Notebook: substitutions in an 81-residue minibinder against 2-C-methyl-D-erythritol 2,4-cyclodiphosphate synthase

The surface covered by the binder was a mixed one. Its center was nonpolar, built from Cys106 on one strand, Cys171 on another, and Met173 at the chain's end. Beside it lay the positive charge of Arg172, and at one edge a loop, Asn137 to Asp139, ran into Pro140. The target was the bacterial enzyme 2-C-methyl-D-erythritol 2,4-cyclodiphosphate synthase, which works in the non-mevalonate route to isoprenoids.

Target sequence: MHKLTFASDFQPSAPPVRVGTGYDVHRLVEGEELWLCGIRIEHSHGLSGHSDADVAIHALVDAMLGAIGAGDIGQHFPPSDPQWRGVSSDRFLIHAGNLVANAGYCLGNADITIICESPRLGPHREAMRARLAEILNVDPAVIAVKATTTEKLGFTGRSEGIAAQAAVCLCRM

The binder met this surface with its first and third helices. On helix 1, Arg8 lay against Arg172, Leu11 against Met173, and Gln22 near Asn137. On helix 3, Ile65, Pro66 and Phe70 covered the cysteines and Met173, Gln69 reached the backbone of Leu107, and Phe72 and Arg76 faced the 137–140 edge.

Starting binder sequence: MSAEERVRRLLRRLHRLVNRLQELVEKGDKKKNKKEIDRLIREAERVIREAKKLANSSNQFAARIPARQFEFRVRRIKRRL

This is the structural model for those sequences.
């Protein structure tokens, strides 16, 4: 039998830095609107889901929730809750930002990678970055948006869906 | 109290000041609230300078990040006036 023993008179303070990650995938469907990072991108296909299916915002929300130990997007914005049904993903992101602030943290930086074979996202990166910063009310300098392909390999390479991953660093206030 | 604790108190004060300022600008009449808005801006800028100075002199470099975020928010609010 083993156990960890900590001194009973020690009360560690909240960490000055917290890290979270998120990952999400949505299917590409012909005729749907494509929303990424809170902007609409003209394309023949869009992402399917119960909302605008903004896979990049969803990954970012998961990263922020994970960084404060508050679970994931499905726990906070279940499709069955009428309050959140049909709500655009920017509202989820605002709510996550409020939860982070209420936990006593601010966003130090966020780094988002969108795995997308088509359409090309390079021309949209600055608009995406600016929109996310607007939603979170942060300096755009702390937001990075990157796009990559998977070289026509796998479901992203076959354009069956778009994936996004996010990492955040939170700083204690 | 310690320098660390004092920096954190300044940052919590900034959180309240900047949120109040944001609320007045977004939900209120900017012309009717001008005196309060101007007062809040001056106070927030003073506390930002104090927090940065104390964080620097006490080697609390991580505390500079939230101070800069509050500074950005104040500048953004000022541009909307």
């Amino acid at each position: 039998m083993h156990k960890l023993t900590f001194a009973s008179d020690f009360q560690p303070s909240a960490p000055p830095v917290r890290v979270g990650t998120g990952y999400d995938v949505h299917r590409l469907v012909e005729g749907e609107e494509l929303w990424l990072c809170g902007i609409r991108i003209e394309h023949s296909h869009g992402l399917s889901g119960h909302s605008d299916a903004d896979v990049a915002i969803h990954a970012l929300v998961d990263a922020m929730l994970g960084a404060i130990g508050a679970g994931d997007i499905g726990q906070h914005f279940p499709p069955s809750d009428p309050q959140w049904r049909g709500v655009s993903s920017d509202r989820f992101l605002i709510h996550a930002g409020n939860l982070v602030a209420n936990a006593g943290y601010c966003l130090g930086n966020a780094d988002i990678t969108i795995i997308c074979e088509s359409p090309r996202l390079g021309p949209h990166r600055e608009a995406m970055r600016a929109r996310l910063a607007e939603i979170l009310n942060v300096d755009p300098a702390v937001i990075a948006v990157k796009a990559t392909t998977t070289e026509k390999l796998g479901f992203t390479g076959r354009s069956e869906g778009i994936a996004a991953q996010a990492a955040v660093c939170l700083c204690r206030m | 109290m310690s320098a660390e604790e004092r920096v954190r108190r300044l940052l919590r004060r900034l959180h309240r000041l900047v949120n109040r300022l944001q609320e007045l600008v977004e939900k209120g009449d900017k012309k009717k609230n001008k005196k309060e808005i101007d007062r809040l801006i001056r106070e927030a800028e003073r506390v930002i300078r104090e927090a940065k100075k104390l964080a620097n002199s006490s080697n609390q470099f991580a505390a500079r990040i939230p101070a800069r975020q509050f500074e950005f928010r104040v500048r953004r609010i000022k541009r909307r006036l």

All structures and outcomes below were computed by models; none was measured. Each mutant was compared with the reference, meaning the best design so far.

1. The first mutant carried R8K and F72H. In the reference, Arg8 packed along the target's Arg172 despite the like charge and hydrogen-bonded to the backbone of Met173, while Phe72 covered Val138, Asp139 and Pro140. R8K and F72H vs. the reference: predicted to be much weaker. The model found no dependable placement for either new side chain, so no contacts could be read. A likely factor was that histidine is smaller and more polar than phenylalanine, a poorer cover for Val138 and Pro140, though R8K may have contributed. The reference stayed as it was.

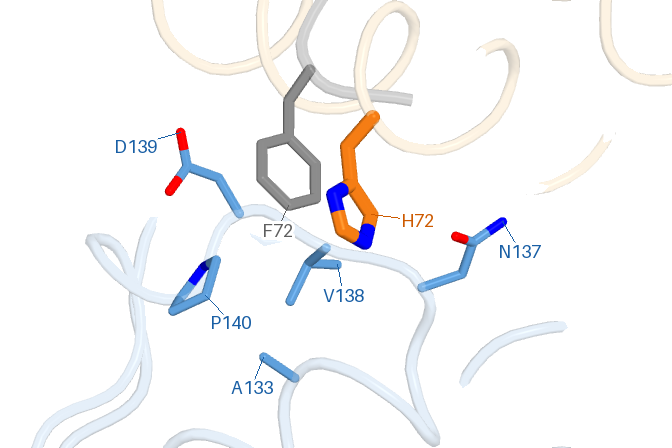
Close-up of F72H, with the old side chain in gray, the new one in orange, and the target's Ala133, Asn137, Val138, Asp139 and Pro140 in blue. Dashes in these pictures mark polar contacts in a single prediction; only those that persist from model to model count as bonds in the text.

2. The next substitution was I48V, on helix 2, where Ile48 had no lasting contact with the target. I48V: no change in binding, by prediction. Val48 made no lasting contact either. The exchange removed a single methylene group from a side chain away from the interface, which probably explains the indifference. The reference was kept.

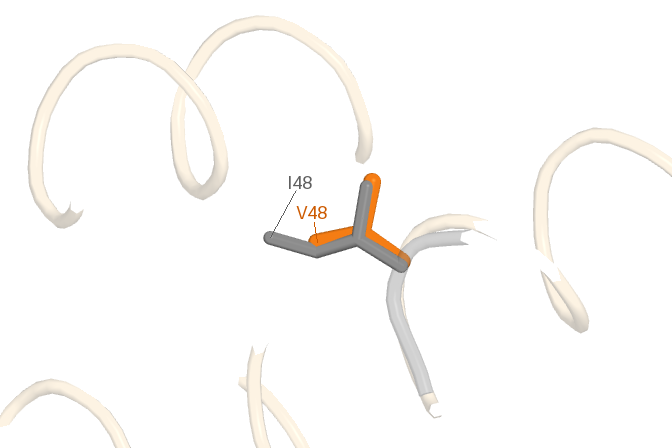
Close-up of I48V, with no target residue near enough to be drawn.

3. This mutant combined R8V and F72K, returning to the Arg8 contacts with Arg172 and Met173 and the Phe72 contacts with Val138, Asp139 and Pro140. With R8V and F72K, the binder was predicted to rank far below the reference. Neither new residue was placed with confidence. Lysine brings a charge where an aromatic ring had covered Val138 and Pro140, and valine has no side-chain group able to hydrogen-bond to Met173; either loss could have mattered, and the pair did not separate them. The reference was unchanged.

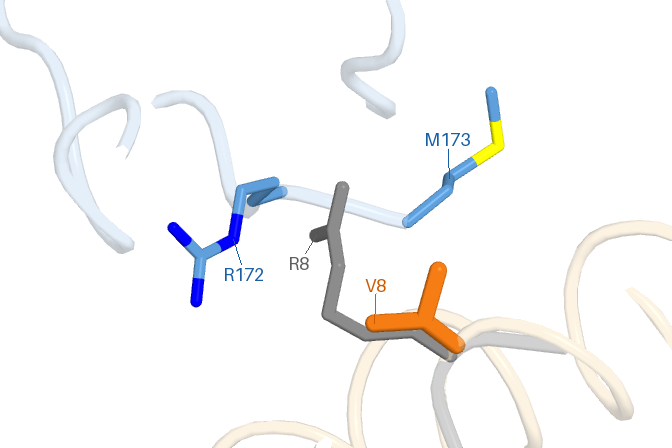
Close-up of R8V laid onto the earlier design's pose, with the target's Arg172 and Met173.

4. Four substitutions came together: R6Q, L11H, Q69E and R76K. Arg6 had no lasting target contact. Leu11 packed on Met173, Gln69 hydrogen-bonded to the backbone of Leu107, and Arg76 hydrogen-bonded to Asn137. Carrying all four, the binder was modelled as forming an interaction with the target weaker than that of the reference. The new side chains could not be placed reliably, so the contacts did not explain the loss, and nothing here assigned it to one substitution. The reference was retained.

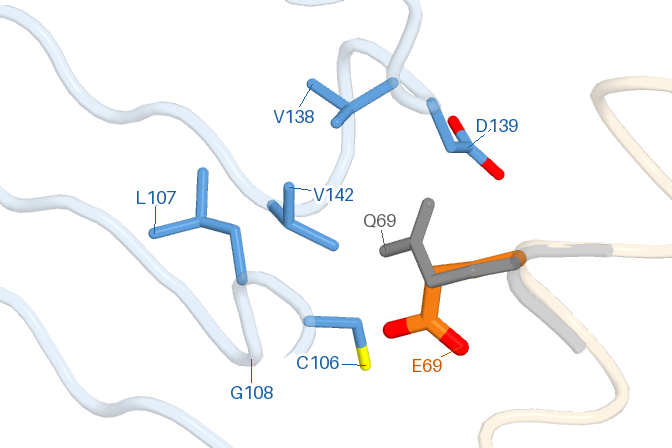
Close-up of Q69E laid onto the earlier design's pose, with the target's Cys106, Leu107, Gly108, Val138, Asp139 and Val142.

5. R8K returned, now with F72Y. The residues replaced were again Arg8, against Arg172 and the Met173 backbone, and Phe72, against Val138, Asp139 and Pro140. As far as binding the target went, R8K with F72Y was predicted to be detrimental. The model again gave no trustworthy position for either side chain. Tyrosine keeps the ring but adds a polar hydroxyl, which may suit the nonpolar parts of Val138 and Pro140 less well; R8K remained an equally possible cause. The reference did not change.

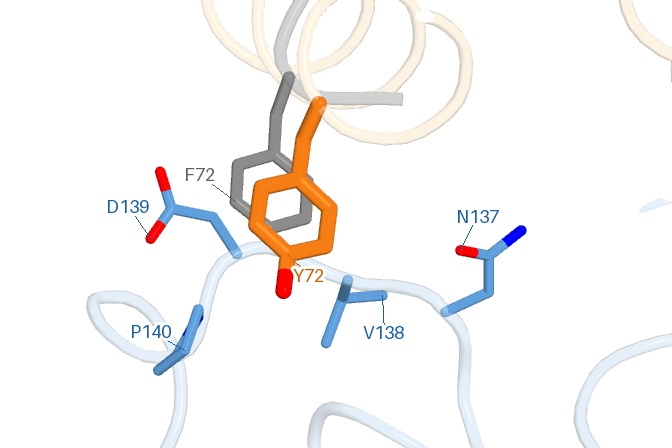
Close-up of F72Y, with the target's Asn137, Val138, Asp139 and Pro140.

6. P66L and F70Y were made together on helix 3. Pro66 packed on Cys106 and Met173, and Phe70 also packed on Met173. P66L and F70Y, applied to this binder, were predicted to yield a much looser binder of the target. No confident contacts emerged for Leu66 or Tyr70. One possible reason was the added hydroxyl of Tyr70 beside nonpolar Met173, but the bulkier Leu66 could not be excluded. The reference was kept.

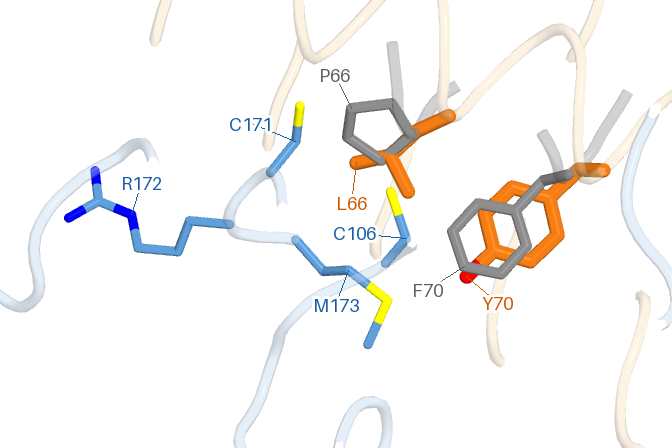
Close-up of P66L and F70Y, with the target's Cys106, Cys171, Arg172 and Met173.

7. This mutant carried H15F on helix 1 and F72W on helix 3. His15 only grazed Ala101 and Met173; Phe72 covered Val138, Asp139 and Pro140. H15F and F72W vs. the reference: stronger, by prediction. Phe15 now packed firmly on Ala101 and Met173, and Trp72 kept the earlier contacts while adding Asn137. The larger, more hydrophobic side chains probably covered more of the target, although the pair left their separate shares unknown. Both were carried forward in the new reference.

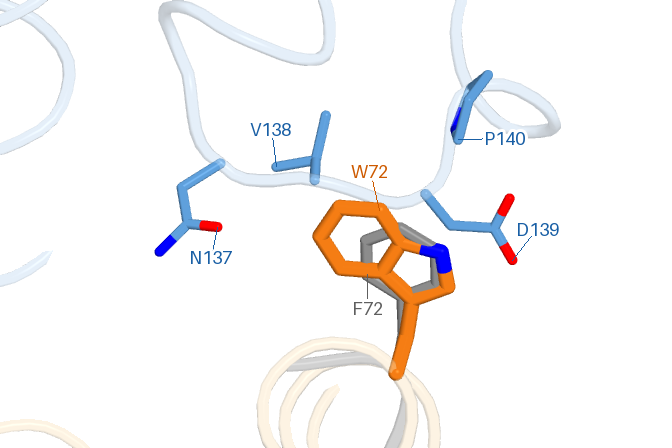
Close-up of F72W, with the target's Asn137, Val138, Asp139 and Pro140.

8. Q22A was made alone. Gln22, on helix 1, hydrogen-bonded to the target's Asn137. Q22A: a worse binder, according to the prediction. Ala22 had no lasting contact with the target. Alanine's short, nonpolar side chain cannot hydrogen-bond, so the lost link to Asn137 was the likely reason. The reference remained the design with Phe15 and Trp72.

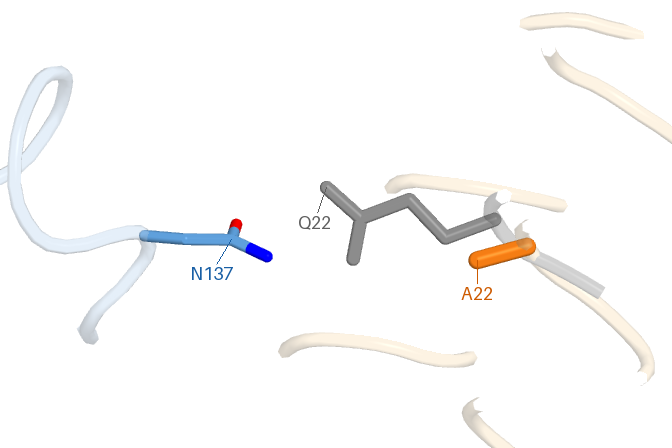
Close-up of Q22A, with the target's Asn137.

9. R8E was also made alone, reversing the charge at a position where Arg8 lay against Arg172 and hydrogen-bonded to the Met173 backbone. With R8E, the binder was expected to rank far below the reference. Glu8 did form a salt bridge with Arg172, but the binder's Glu4 lost the one it had held with the same residue, and the hydrogen bond to Met173 was gone. The new charge pair therefore seems to have replaced an old one rather than added to it. The reference stood.

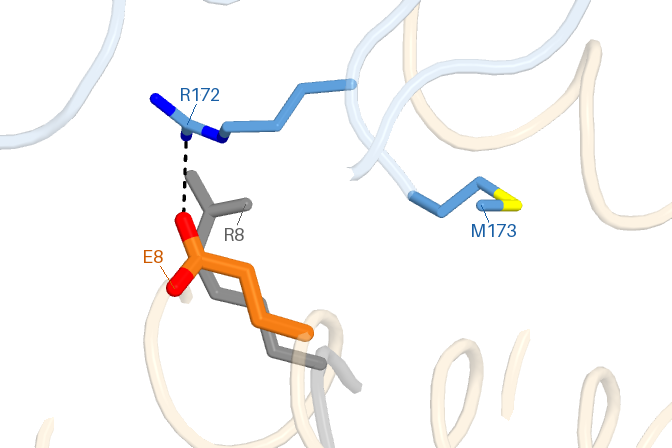
Close-up of R8E, with the target's Arg172 and Met173.

10. L11N and Q22E were combined on helix 1. Leu11 packed on Met173, and Gln22 hydrogen-bonded to Asn137. Carrying L11N and Q22E, the binder was predicted to form an interaction with the target stronger than that of the reference. Asn11 still packed on Met173 and Glu22 still hydrogen-bonded to Asn137, while Glu4 lost its salt bridge with Arg172. The listed contacts did not account for the gain, and the two substitutions were not separated. Both entered the reference.

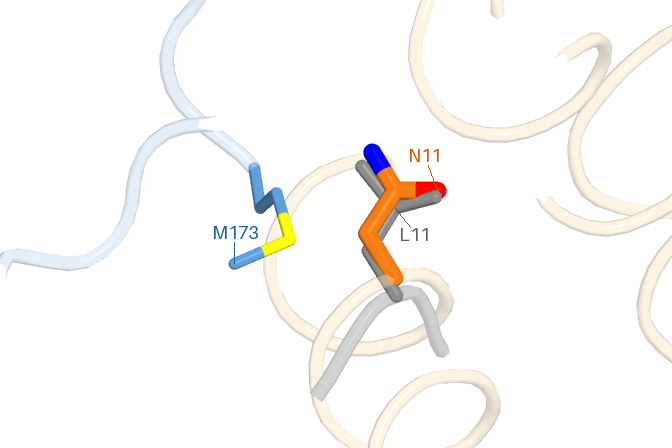
Close-up of L11N, with the target's Met173.

11. Q69R and F70I were made side by side on helix 3. In this reference Gln69 hydrogen-bonded to the backbone of Asp139, and Phe70 packed on Met173. As far as binding the target went, Q69R with F70I was predicted to be detrimental. Arg69 packed on Cys106 and hydrogen-bonded to the backbone of Leu107 and Gly108, and Glu4 regained its salt bridge with Arg172. Ile70, however, kept no lasting contact. The loss of the aromatic ring from Met173 was the plainest candidate, but Q69R was not tested apart from it. The reference was unchanged.

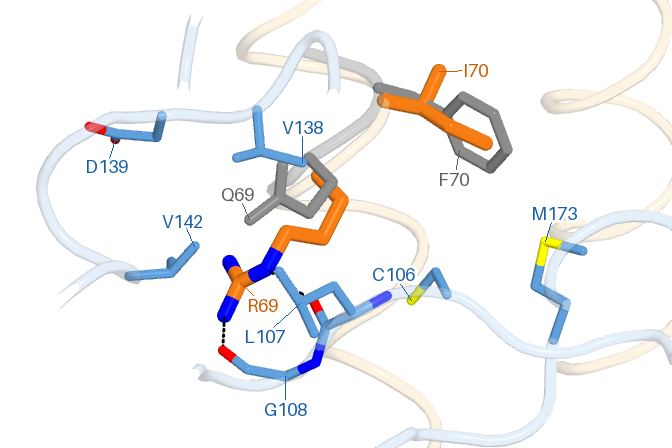
Close-up of Q69R and F70I, with the target's Cys106, Leu107, Gly108, Val138, Asp139, Val142 and Met173.

12. F15K was paired with R73Y. Phe15 packed on Ala101 and Met173; Arg73, on helix 3, made only marginal contact with Asn137. F15K and R73Y, applied to this binder, were predicted to yield a far looser binder of the target. Neither replacement settled into a reliable position. Lysine places a charge where a hydrophobic ring had met Ala101 and Met173, a probable cost, with the share of R73Y unknown. The reference was retained.

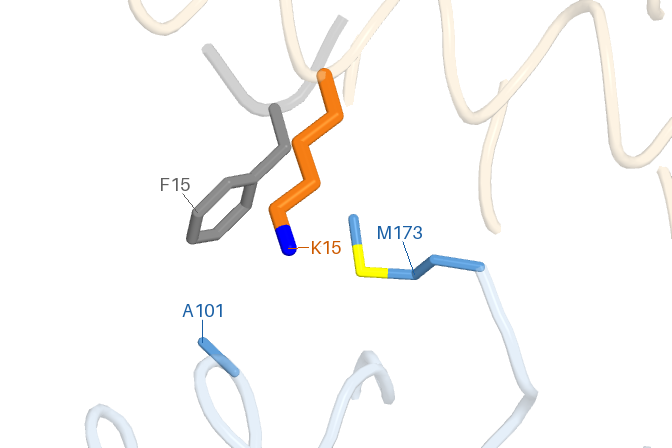
Close-up of F15K, with the target's Ala101 and Met173.

13. Q69W and R76F put two aromatic side chains on helix 3. Gln69 hydrogen-bonded to the backbone of Asp139, and Arg76 to Asn137. Q69W and R76F vs. the reference: weaker, by prediction. There was no shortage of new contacts: Trp69 packed on Ala101, Cys106, Val138 and Met173 and hydrogen-bonded to the backbone of Asn137, Phe76 packed on Glu134 and Asn137, and Glu4 and Arg68 formed salt bridges with Arg172 and Asp139. But the whole binder shifted, and Trp72 lost its packing on Asn137. Fitting in the extra bulk may have cost more than it gained. The reference did not change.

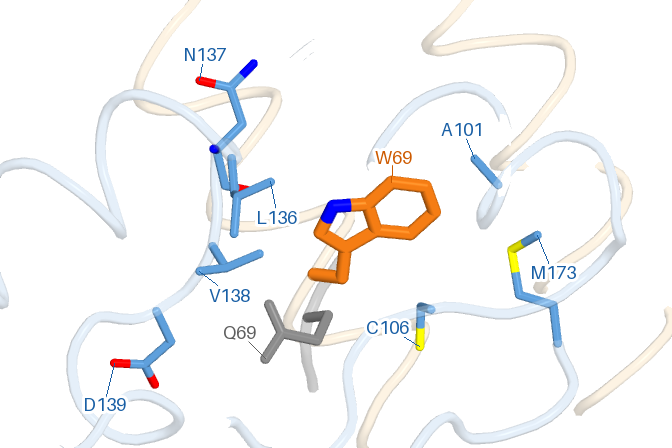
Close-up of Q69W, with the target's Ala101, Cys106, Leu136, Asn137, Val138, Asp139 and Met173.

14. P66V was made alone. Pro66, on helix 3, packed on Cys106 and Met173. P66V: a better binder, by prediction. Val66 kept both contacts and added Cys171. Elsewhere, Glu4 regained its salt bridge with Arg172, Ala62 packed on Pro16 and Gln69 on Cys106, while Arg76 lost its hydrogen bond to Asn137. A compact hydrophobic side chain probably suited this nonpolar patch. Val66 joined the reference.

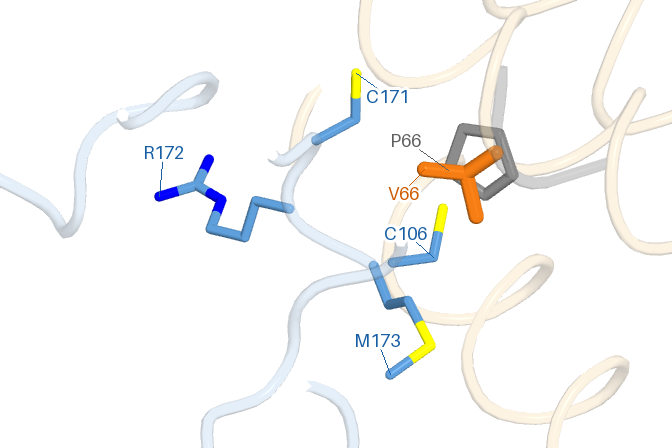
Close-up of P66V, with the target's Cys106, Cys171, Arg172 and Met173.

15. R8L and Q69S were made together. Arg8 now packed on both Arg172 and Met173, still with like charges close, and Gln69 packed on Cys106. With R8L and Q69S, the binder was predicted to rank below the reference. Leu8 kept its packing on Arg172 but not on Met173, Ser69 only brushed Cys106, and Ala62 lost Pro16. The shorter serine probably reached less of the target, though R8L may have done as much harm. The reference was kept.

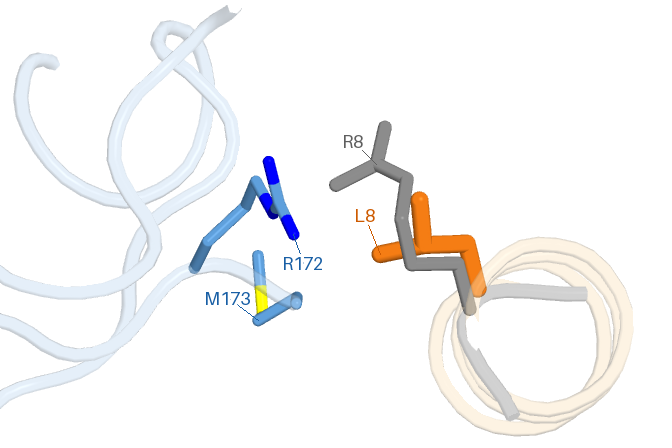
Close-up of R8L, with the target's Arg172 and Met173.

16. Four substitutions arrived together: R8S, E22M, I65T and R76K. Arg8 packed on Arg172 and Met173, Glu22 hydrogen-bonded to Asn137, Ile65 packed on Cys171, and Arg76 made only slight contact with Asn137. Carrying these four, the binder was predicted to form an interaction with the target stronger than that of the reference. Ser8 packed on Phe10 and hydrogen-bonded to the Met173 backbone. Met22 hardly met Asn137, but Lys76 now hydrogen-bonded to it, and Thr65 stayed on Cys171. Glu4 and Glu5 also packed on Phe10, and Phe70 gained Cys106 as Gln69 lost it. Removing the like charge beside Arg172 may have helped, but no single substitution can be credited. All four were carried forward.

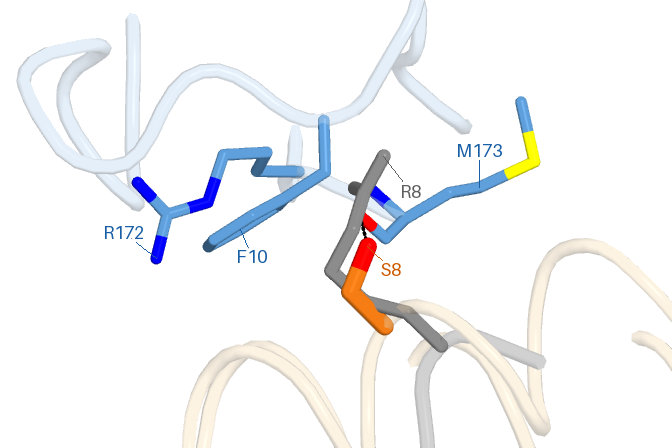
Close-up of R8S, with the target's Phe10, Arg172 and Met173.

The last mutant was the best design overall, predicted to bind far better than the start. It differed by R8S, L11N, H15F, Q22M, I65T, P66V, F72W and R76K, and its modelled interface was confident.

Final binder sequence: MSAEERVSRLNRRLFRLVNRLMELVEKGDKKKNKKEIDRLIREAERVIREAKKLANSSNQFAARTVARQFEWRVRKIKRRL

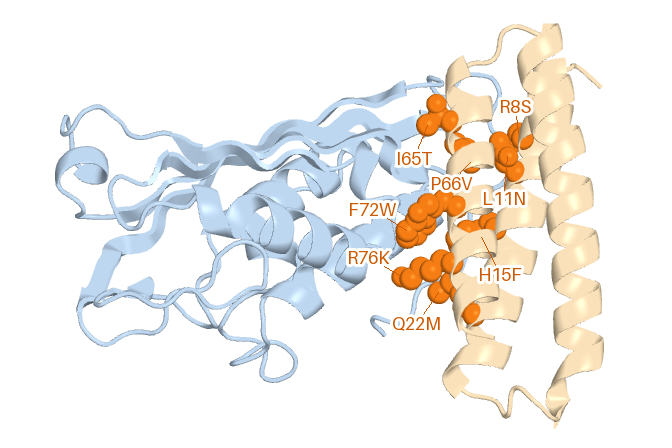
The whole final complex, with the target in pale blue, the binder in pale orange, and the side chains that differ from the start as orange spheres.

What this target wants from a binder, as far as the predictions show, is a hydrophobic core with selective polar contacts around it. At the core, they favor a compact hydrophobic residue at 66, against Cys106, Cys171 and Met173; valine's gain there was seen in isolation. They also favor phenylalanine at 70 and 15 and a broad aromatic at 72, over Asn137 to Pro140. Lysine at 15, and histidine, lysine or tyrosine at 72, appeared only in weaker mutants, always with a second change.

Near Arg172, the predictions favor leaving the salt bridge to Glu4 and placing a small polar residue at 8, where serine reached the Met173 backbone. Glutamate at 8 was clearly unfavorable on its own; lysine, valine and leucine also fared poorly, but in combinations. At Asn137, a polar partner is favored: removing Gln22's hydrogen bond alone was costly, yet Met22 was tolerated once Lys76 supplied one. Position 11 accepted asparagine, so it need not be greasy. At 69, no replacement for glutamine appeared in an improved mutant, though none was tested alone. The broader caution is that new contacts do not guarantee a better prediction, especially when they displace existing ones or shift the binder.